# Binding a strand edge on a Caulobacter Hint domain

An exposed β-strand edge poses a double chemical problem. Its backbone needs hydrogen-bond partners in the correct register, while the side chains beside it need a surface that matches their shape and polarity. The target here, a Hedgehog/Intein (Hint) domain-containing protein from Caulobacter, presented such an edge next to a partly polar loop and a helix. The starting design was an 88-residue minibinder.

Target sequence: MLLKGTQIAVDATAFKPIECFQVGDPVSTAGLSLAWNEEFVQFSNGTGDAGPSSAIQLHAGNDSELIGSPEQYVLTSRGLVPMKDISPGDTLIQADGQDAEVLAATMEMLDLGMWSIATSQEFAVSIDKHLLVANGFVVADYALCLALQAGMLPTTISSAGQIA

Starting binder sequence: VFDREFFLELFDVEDDEEREAEIDFNGKELRLYAYKEDGKYYIYVYDDDGDERLFIVNFLARDDEDDDETIRNAYEFVLLFFKEVFNQ

The predicted pose of the binder on its target:
Amino acid sequence: MLLKGTQIAVDATAFKPIECFQVGDPVSTAGLSLAWNEEFVQFSNGTGDAGPSSAIQLHAGNDSELIGSPEQYVLTSRGLVPMKDISPGDTLIQADGQDAEVLAATMEMLDLGMWSIATSQEFAVSIDKHLLVANGFVVADYALCLALQAGMLPTTISSAGQIA
Amino acid sequence: VFDREFFLELFDVEDDEEREAEIDFNGKELRLYAYKEDGKYYIYVYDDDGDERLFIVNFLARDDEDDDETIRNAYEFVLLFFKEVFNQ
Repeated sequence: MLLKGTQIAVDATAFKPIECFQVGDPVSTAGLSLAWNEEFVQFSNGTGDAGPSSAIQLHAGNDSELIGSPEQYVLTSRGLVPMKDISPGDTLIQADGQDAEVLAATMEMLDLGMWSIATSQEFAVSIDKHLLVANGFVVADYALCLALQAGMLPTTISSAGQIA
Repeated sequence: VFDREFFLELFDVEDDEEREAEIDFNGKELRLYAYKEDGKYYIYVYDDDGDERLFIVNFLARDDEDDDETIRNAYEFVLLFFKEVFNQ
């Protein structure tokens, strides 16, 4: 899940806060090719406006920040990794495929709401259509996060940029 | 008990009608308000131990499914969300 106010890409130029997505809304998605296309939100959940929430805060070298729950998966140079396992020196992937180095990673209890959206209401069977852009970074949607947590999909990236 | 049959019955309402239910989830008493409108399904959850928290879940009817199939397919996600939120 991601912090209330996290900016999610609707298309190539438009963003809105994660908590403002309604089911049926358009959202920009991709697979590992980072070919961003329109899909529609099929599932949305949130803890409202407040916590307490266990949160991981990532600061990157491009002055961008990503805040989410420990179990939120993010695309890195070493694959899809839950935020709790990201450390300084790891590399986050941006929407255009460019890298951003993690400069700091902290765990905090925040009095802030956590939200998710997904392009399906069933476990992801592939990465395709389940990657989102969140604050400029490539992240897994809720359906893909749940599939990864359940061990239903591999977390490592092949040399062809696809999970087998 | 929060099982698939309970979840299906929770949405046995007309559009714009609200269903209230109370459940015990892992020893926590929860009040659920479920409603549907225009193929969209909504659950609002309150835990009422004096510091009421609002949780929101929404999902969409699929064009190729009836209501019962849509609700059954969403159950696992809602259950896993509840486990994430209420097992802390």

All structures and binding effects were computed, and none was measured.

In the starting model, the binder's fourth strand paired with the backbone of target Gln42, Ser44 and Gly46. Its second helix lay across target Phe43, the loop from Gln121 to Phe123, and the helix bearing Tyr142 and Leu146. Each trial made one or more swaps in the parent sequence, meaning the best design up to that point.

## The paired strand and the surroundings of target Phe43

Trial 1 put arginine in place of both Ile56 and Asn73, and isoleucine in place of Val85. Predicted affinity fell sharply. Arg56 kept the backbone bond to target Gly46 and the contact with Trp115, adding a hydrogen bond to the backbone of target Glu19. Arg73 bonded to target Gln121 where asparagine had bonded to Glu122, and Ile85 sat more firmly against target Thr47. The cost of partly burying charged groups may have outweighed these gains, but no swap was tested alone.

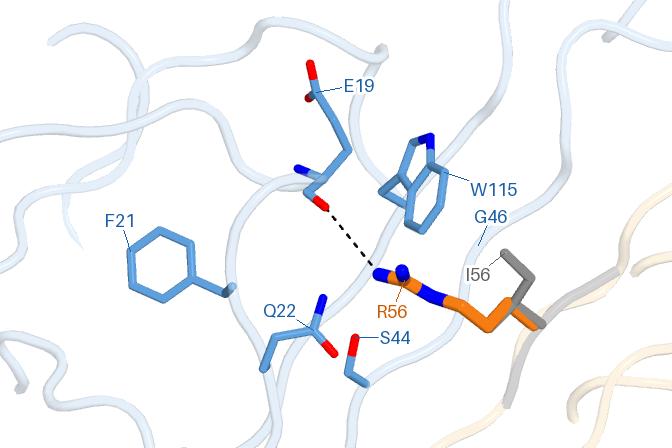
Arginine (orange) in place of binder Ile56 (gray), with target residues including Glu19, Gly46 and Trp115 in blue. Throughout, dashed lines are the polar contacts of just the one model drawn; the text follows the consensus of the predictions, so the two can differ.

With valine in place of Phe59, trial 2 was predicted to bind far worse. Valine still touched target Phe43, while binder Glu76 lost its contact with target Phe123. A short, branched side chain probably could not fill the space occupied by the phenyl ring.

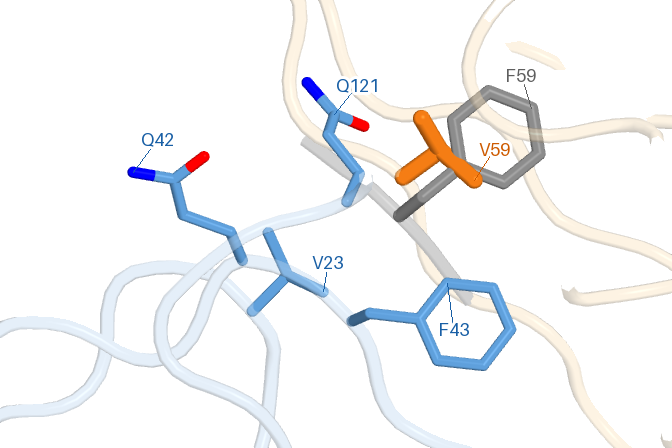
Valine in place of binder Phe59, with target Val23, Gln42, Phe43 and Gln121.

Trial 3 put isoleucine in place of Val78. Predicted affinity rose, and this design became the parent sequence. The contacts did not explain the gain: isoleucine only grazed target Phe43, which valine had rested against, and binder Asn73 lost its hydrogen bond to target Glu122. The extra carbon may have improved packing within the binder.

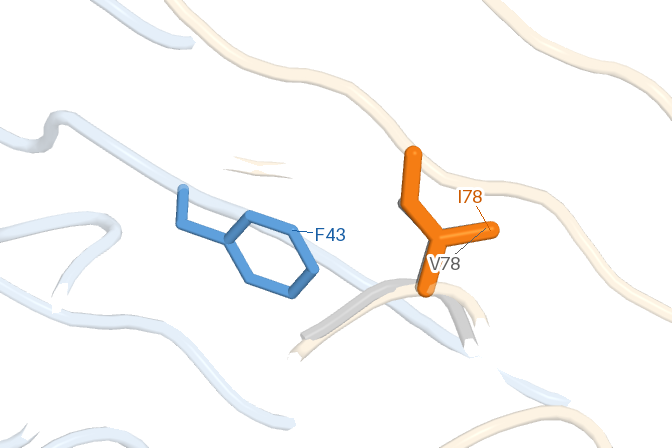
Isoleucine in place of binder Val78, beside target Phe43.

## The helix face and the sheet beside it

Trial 4 combined lysine in place of Arg62, histidine in place of Phe77 and valine in place of Phe81. Predicted affinity was essentially unchanged, and the swaps were not kept. Lysine preserved the salt bridge to target Glu122. Histidine retained the phenyl ring's neighbors and added hydrogen bonds to the backbone of target Gln121 and Phe123. Val81 stayed on target Asn45 but exchanged Met1, Gly46 and Thr47 for Phe43 and Tyr142. Neither phenylalanine appeared indispensable, although gains and losses could have canceled.

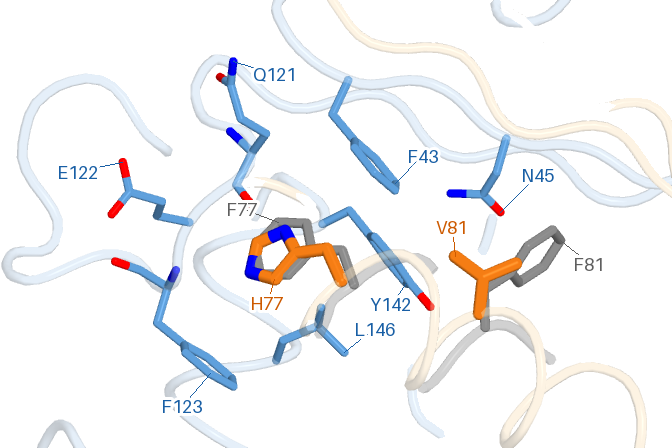
Histidine in place of binder Phe77 and valine in place of Phe81, with target Phe43, Asn45, Gln121, Phe123 and Tyr142.

Phenylalanine in place of Leu30, in trial 5, gave a design predicted to bind worse. Neither side chain at this second-strand position made lasting contact with the target. Any effect was presumably indirect, perhaps through crowding of the binder's own fold.

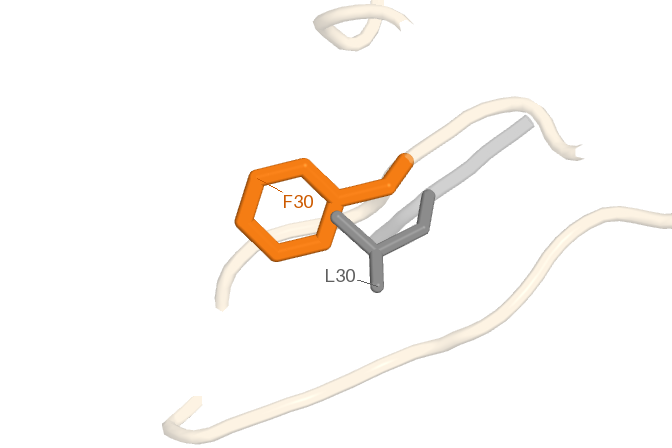
Phenylalanine in place of binder Leu30, with no target residue near enough to draw.

Trial 6 put proline in place of Phe77 and glutamate in place of Ile78, and predicted affinity fell steeply. Proline lost the old contacts with target Gln121 and Ala143. Glu78 pressed against target Phe43, while binder Val57 and Phe59 lost touch with that ring. Proline tends to disrupt helices, and a carboxylate is poorly suited to nonpolar surroundings, so either swap could have been responsible.

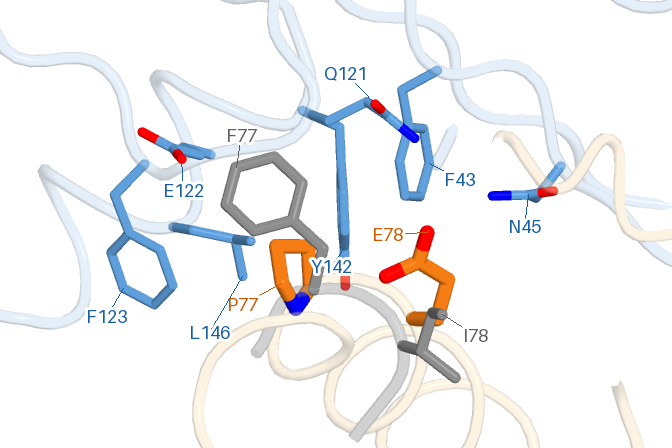
Proline in place of binder Phe77 and glutamate in place of Ile78, with target Phe43, Gln121, Phe123 and Leu146.

In trial 7, tryptophan stood in place of Phe81. The design was predicted to bind much worse. The larger ring kept target Met1 and Asn45 but left Gly46 and Thr47 for Tyr142, and binder Ile56 came away from target Trp115. Since valine had been tolerated here alongside other swaps, excess bulk beside the paired strands seemed a plausible cause.

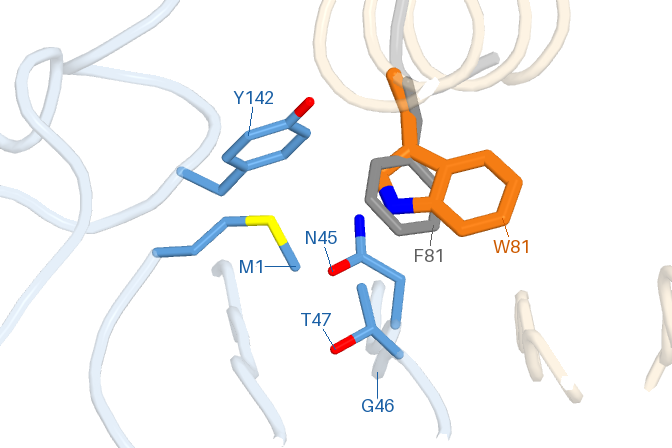
Tryptophan in place of binder Phe81, with target Met1, Asn45, Gly46, Thr47 and Tyr142.

Trial 8 put histidine in place of Phe59 and brought a large fall in predicted affinity. Histidine left target Phe43 and only brushed Val23. Binder Val57 also lost that phenyl ring, and binder Leu60 lost its backbone hydrogen bond to target Gln42. A polar ring apparently could not support the packing that held this end of the strand in place.

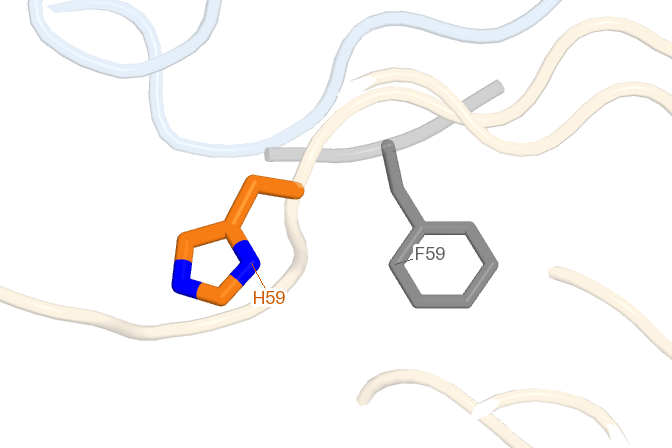
Histidine in place of binder Phe59, with the old binder laid onto the new pose and no target residue close enough to draw.

## Along the fourth strand

Trial 9 paired phenylalanine in place of Tyr46 with alanine in place of Phe55. It was predicted to bind better, and both swaps entered the parent sequence. Binder position 46 had no persistent target contact before or after, and alanine skimmed target Gly46 and Thr47 just as Phe55 had. Elsewhere, binder Phe59 reached target Gln121, and binder Val85 settled against target Thr47. Trimming the side chains may have let the surfaces fit more closely, though the credit could not be divided.

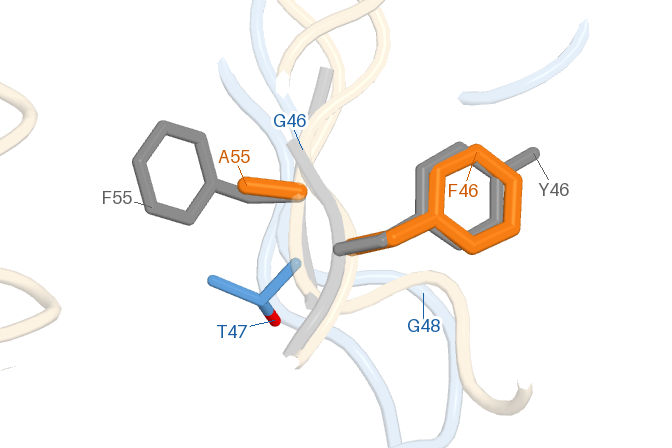
Alanine in place of binder Phe55 and phenylalanine in place of Tyr46, with target Gly46, Thr47 and Gly48.

When trial 10 put glutamate in place of Phe59, predicted affinity fell a long way. The side chain gave up target Phe43 and Gln121 for Val23, and the salt bridge from binder Arg62 to target Glu122 disappeared. As with valine and histidine, the likely cost was the loss of a well-fitted phenyl ring, here compounded by a charge.

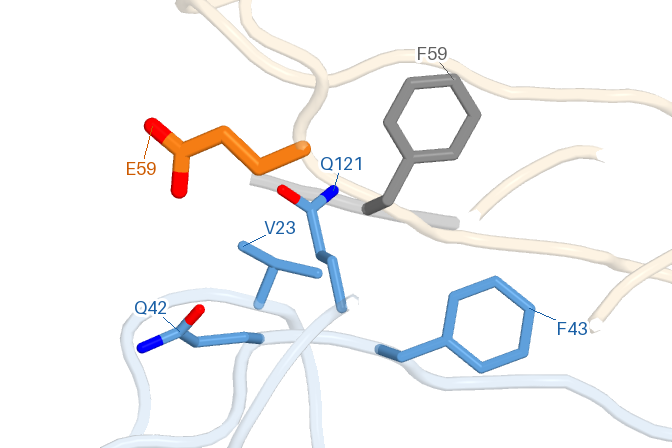
Glutamate in place of binder Phe59, with target Val23, Gln42, Phe43 and Gln121.

## The binder helix against the target loop and helix

Trial 11, with aspartate in place of Leu80, was predicted to bind worse. Leucine had covered target Phe123 and Leu146, whereas aspartate reached only Leu146. Binder Glu84 lost its hydrogen bond to target Tyr142, which bonded instead to the backbone of binder Phe81. Holding a carboxylate against this nonpolar patch probably carried a desolvation cost.

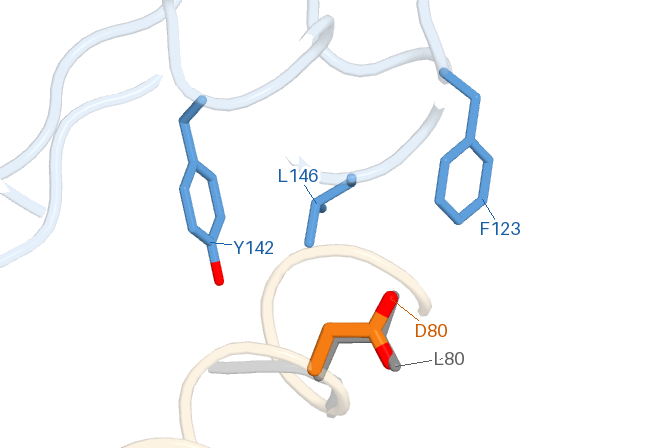
Aspartate in place of binder Leu80, with target Phe123, Tyr142 and Leu146.

Trial 12 put leucine in place of Ile56 and tyrosine in place of Glu84. Predicted affinity stayed about level, and the parent sequence was retained. Leucine reproduced the backbone bond to target Gly46 and the packing against Trp115. Tyrosine stayed on target Met1 and gave up the hydrogen bond to Tyr142 while reaching Thr47 and Ser69. Added packing may have offset the lost bond, or that bond may have contributed little.

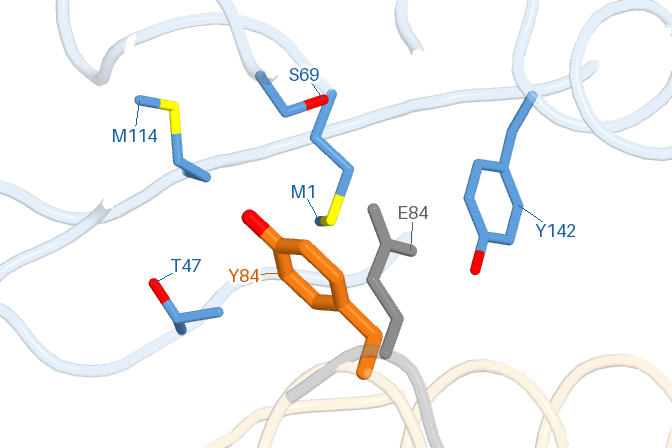
Tyrosine in place of binder Glu84, with target Met1, Thr47, Ser69 and Tyr142.

Tyrosine in place of Phe59 and isoleucine in place of Phe77 made up trial 13, which was predicted to bind far worse. Tyr59 kept target Phe43 but lost Gln121, while Ile77 lost target Phe123 and Ala143 and gained Tyr142. The earlier sensitivity of position 59 made the added hydroxyl a suspect, but β-branched isoleucine might also have fitted the helix poorly.

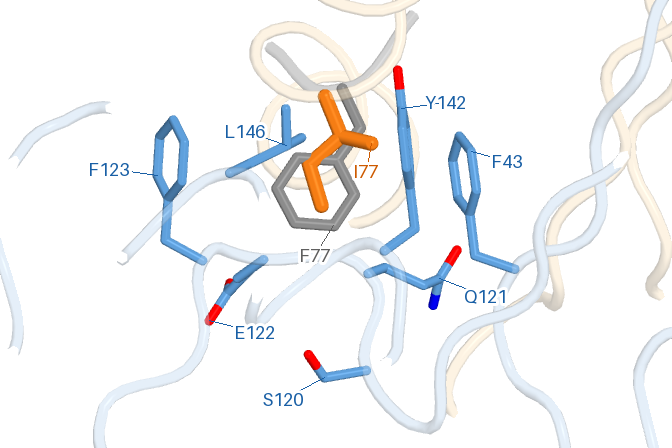
Isoleucine in place of binder Phe77, with target Phe43, Gln121, Phe123, Tyr142 and Leu146.

Trial 14 put asparagine in place of Asp47, arginine in place of Asp67 and leucine in place of Phe77. Predicted affinity rose, and all three swaps were carried into the parent sequence. Leucine kept the ring's contacts with target Phe43, Gln121, Glu122, Phe123, Ala143 and Leu146. Target Gln121 lost touch with binder Phe59 but gained packing from binder Arg62 and a hydrogen bond from binder Glu65.

Binder positions 47 and 67 made no sustained target contact, although their swaps reduced the binder's considerable negative charge. The gain could have come from that change, from leucine's fit in the helix, or from both.

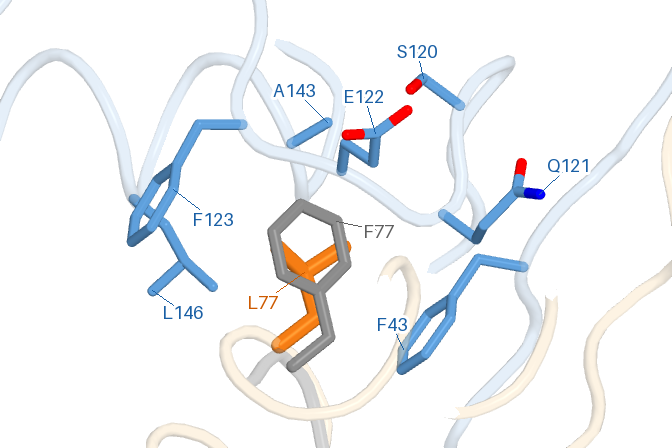
Leucine in place of binder Phe77, with target Phe43, Gln121, Glu122, Phe123, Ala143 and Leu146.

## Around target Gln121, Glu122 and Phe123

Trial 15 combined phenylalanine in place of Leu30, glutamate in place of Asp49 and lysine in place of Glu76. The design was predicted to bind worse. Lysine lay against target Phe123 as glutamate had, and the other swapped positions still had no stable target contact. Binder Arg62 lost its hold on target Ser120, Gln121 and Glu122, although new hydrogen bonds formed to the backbone of target Val23. Phe30 had already been unfavorable alone, so the lysine could not be singled out.

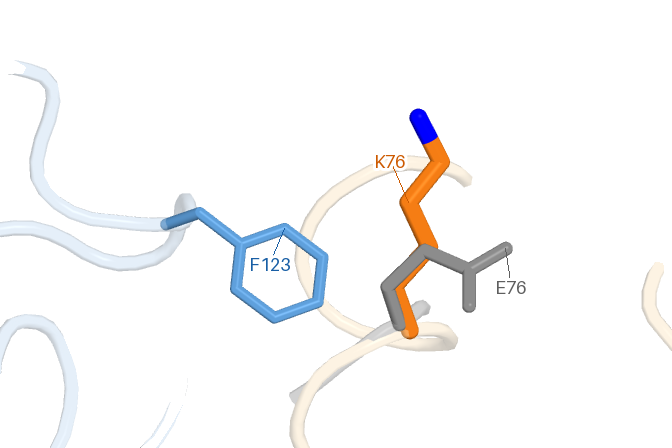
Lysine in place of binder Glu76, beside target Phe123.

With alanine in place of Leu80 and methionine in place of Glu84, trial 16 left predicted affinity about the same and was not carried forward. Alanine kept target Leu146 but lost Phe123, and methionine kept target Met1 without the hydrogen bond to Tyr142. Aspartate at position 80 had lost the same Phe123 contact, suggesting that its charge or poor helix propensity mattered more than its short reach. Compensation by methionine remained possible.

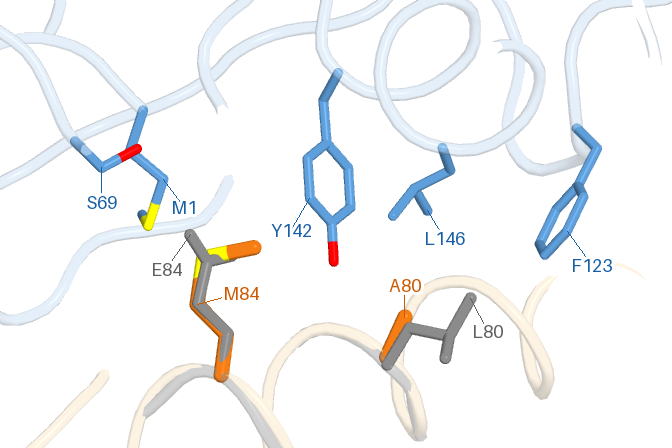
Alanine in place of binder Leu80 and methionine in place of Glu84, with target Met1, Phe123, Tyr142 and Leu146.

Trial 17 put tyrosine in place of Phe59, phenylalanine in place of Ala74 and methionine in place of Leu80. Predicted affinity fell heavily. Methionine preserved leucine's contacts, but Tyr59 left target Phe43 and made only glancing contacts. Phe74 lay against that target ring, whereas alanine had touched target Gln121. The new bulk may have displaced Tyr59, though tyrosine had also accompanied a large fall without it.

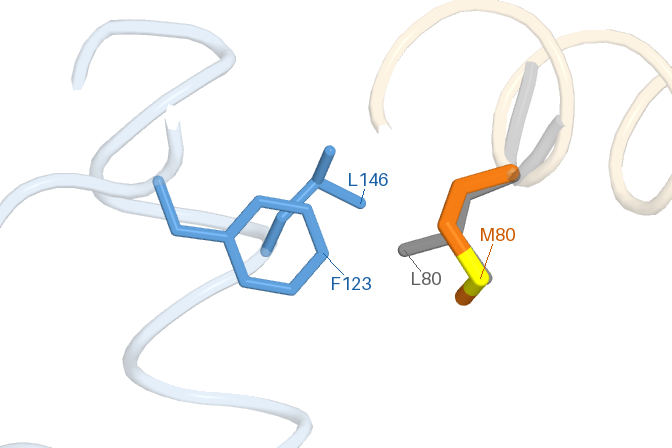
Methionine in place of binder Leu80, with target Phe123 and Leu146.

Trial 18 brought asparagine in place of Leu54, methionine in place of Phe59 and glutamine in place of Ala74. It was predicted to bind much worse. Asn54 lost leucine's backbone hydrogen bond to target Gly48, while Met59 stayed on target Phe43. Gln74 added a hydrogen bond to target Gln121, but binder Arg62 lost its contacts with that loop. A frayed strand pairing, the missing phenyl ring and the lost salt bridge were all plausible contributors.

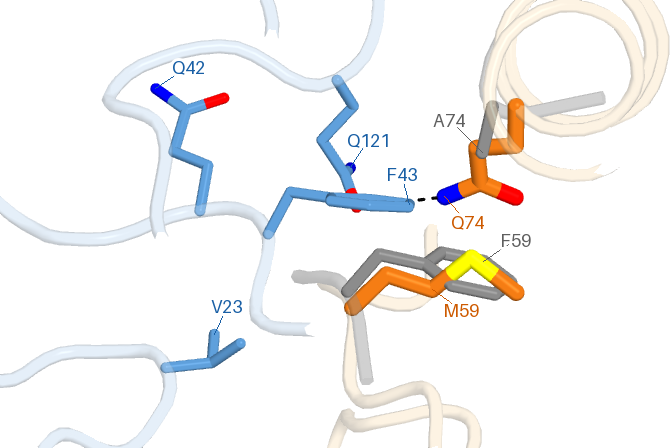
Methionine in place of binder Phe59 and glutamine in place of Ala74, with target Val23, Gln42, Phe43 and Gln121.

## The interface as a whole

The best design came from trial 14 and was predicted to bind far better than the start, with a confidently modelled interface. It carried Ile78 from trial 3, Phe46 and Ala55 from trial 9, and Asn47, Arg67 and Leu77 from trial 14.

Final binder sequence: VFDREFFLELFDVEDDEEREAEIDFNGKELRLYAYKEDGKYYIYVFNDDGDERLAIVNFLARDDEDRDETIRNAYELILLFFKEVFNQ

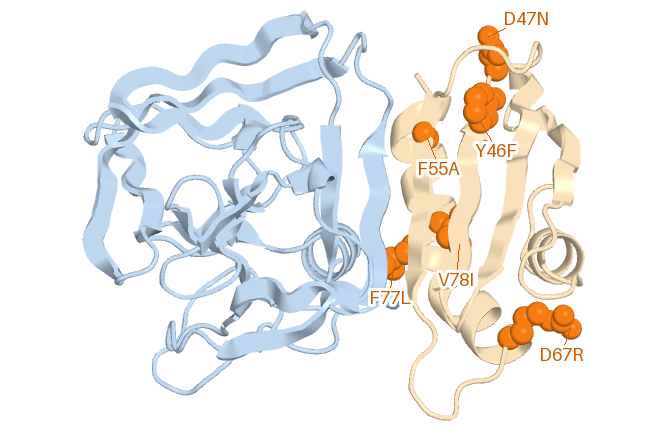
The whole final complex, with the target in pale blue, the binder in pale orange and side chains that differ from the start as orange spheres.

The predictions favored a binder strand whose backbone, at positions 54, 56, 58 and 60, paired with target Gly48, Gly46, Ser44 and Gln42. An aliphatic side chain at binder position 56 suited target Trp115. The clearest preference was for phenylalanine at binder position 59, against target Phe43. Valine, histidine and glutamate each lowered predicted affinity greatly on their own, and designs combining tyrosine or methionine with other swaps also fared far worse.

On the binder helix, the predictions favored isoleucine over valine at 78, and an uncharged residue at 80 facing target Leu146. Leucine at 77 spanned the target's strand, loop and helix, although its benefit was never isolated. Phenylalanine suited binder position 81, while 84 appeared permissive. At the polar rim, the best design kept a positive side chain at 62 beside target Glu122.

The predictions argued against replacing binder Phe59, enlarging Phe81 to tryptophan, placing aspartate at 80 or putting phenylalanine at 30. Proline at 77, glutamate at 78 and arginine at 56 or 73 also looked worth avoiding, though that evidence came only from combined swaps.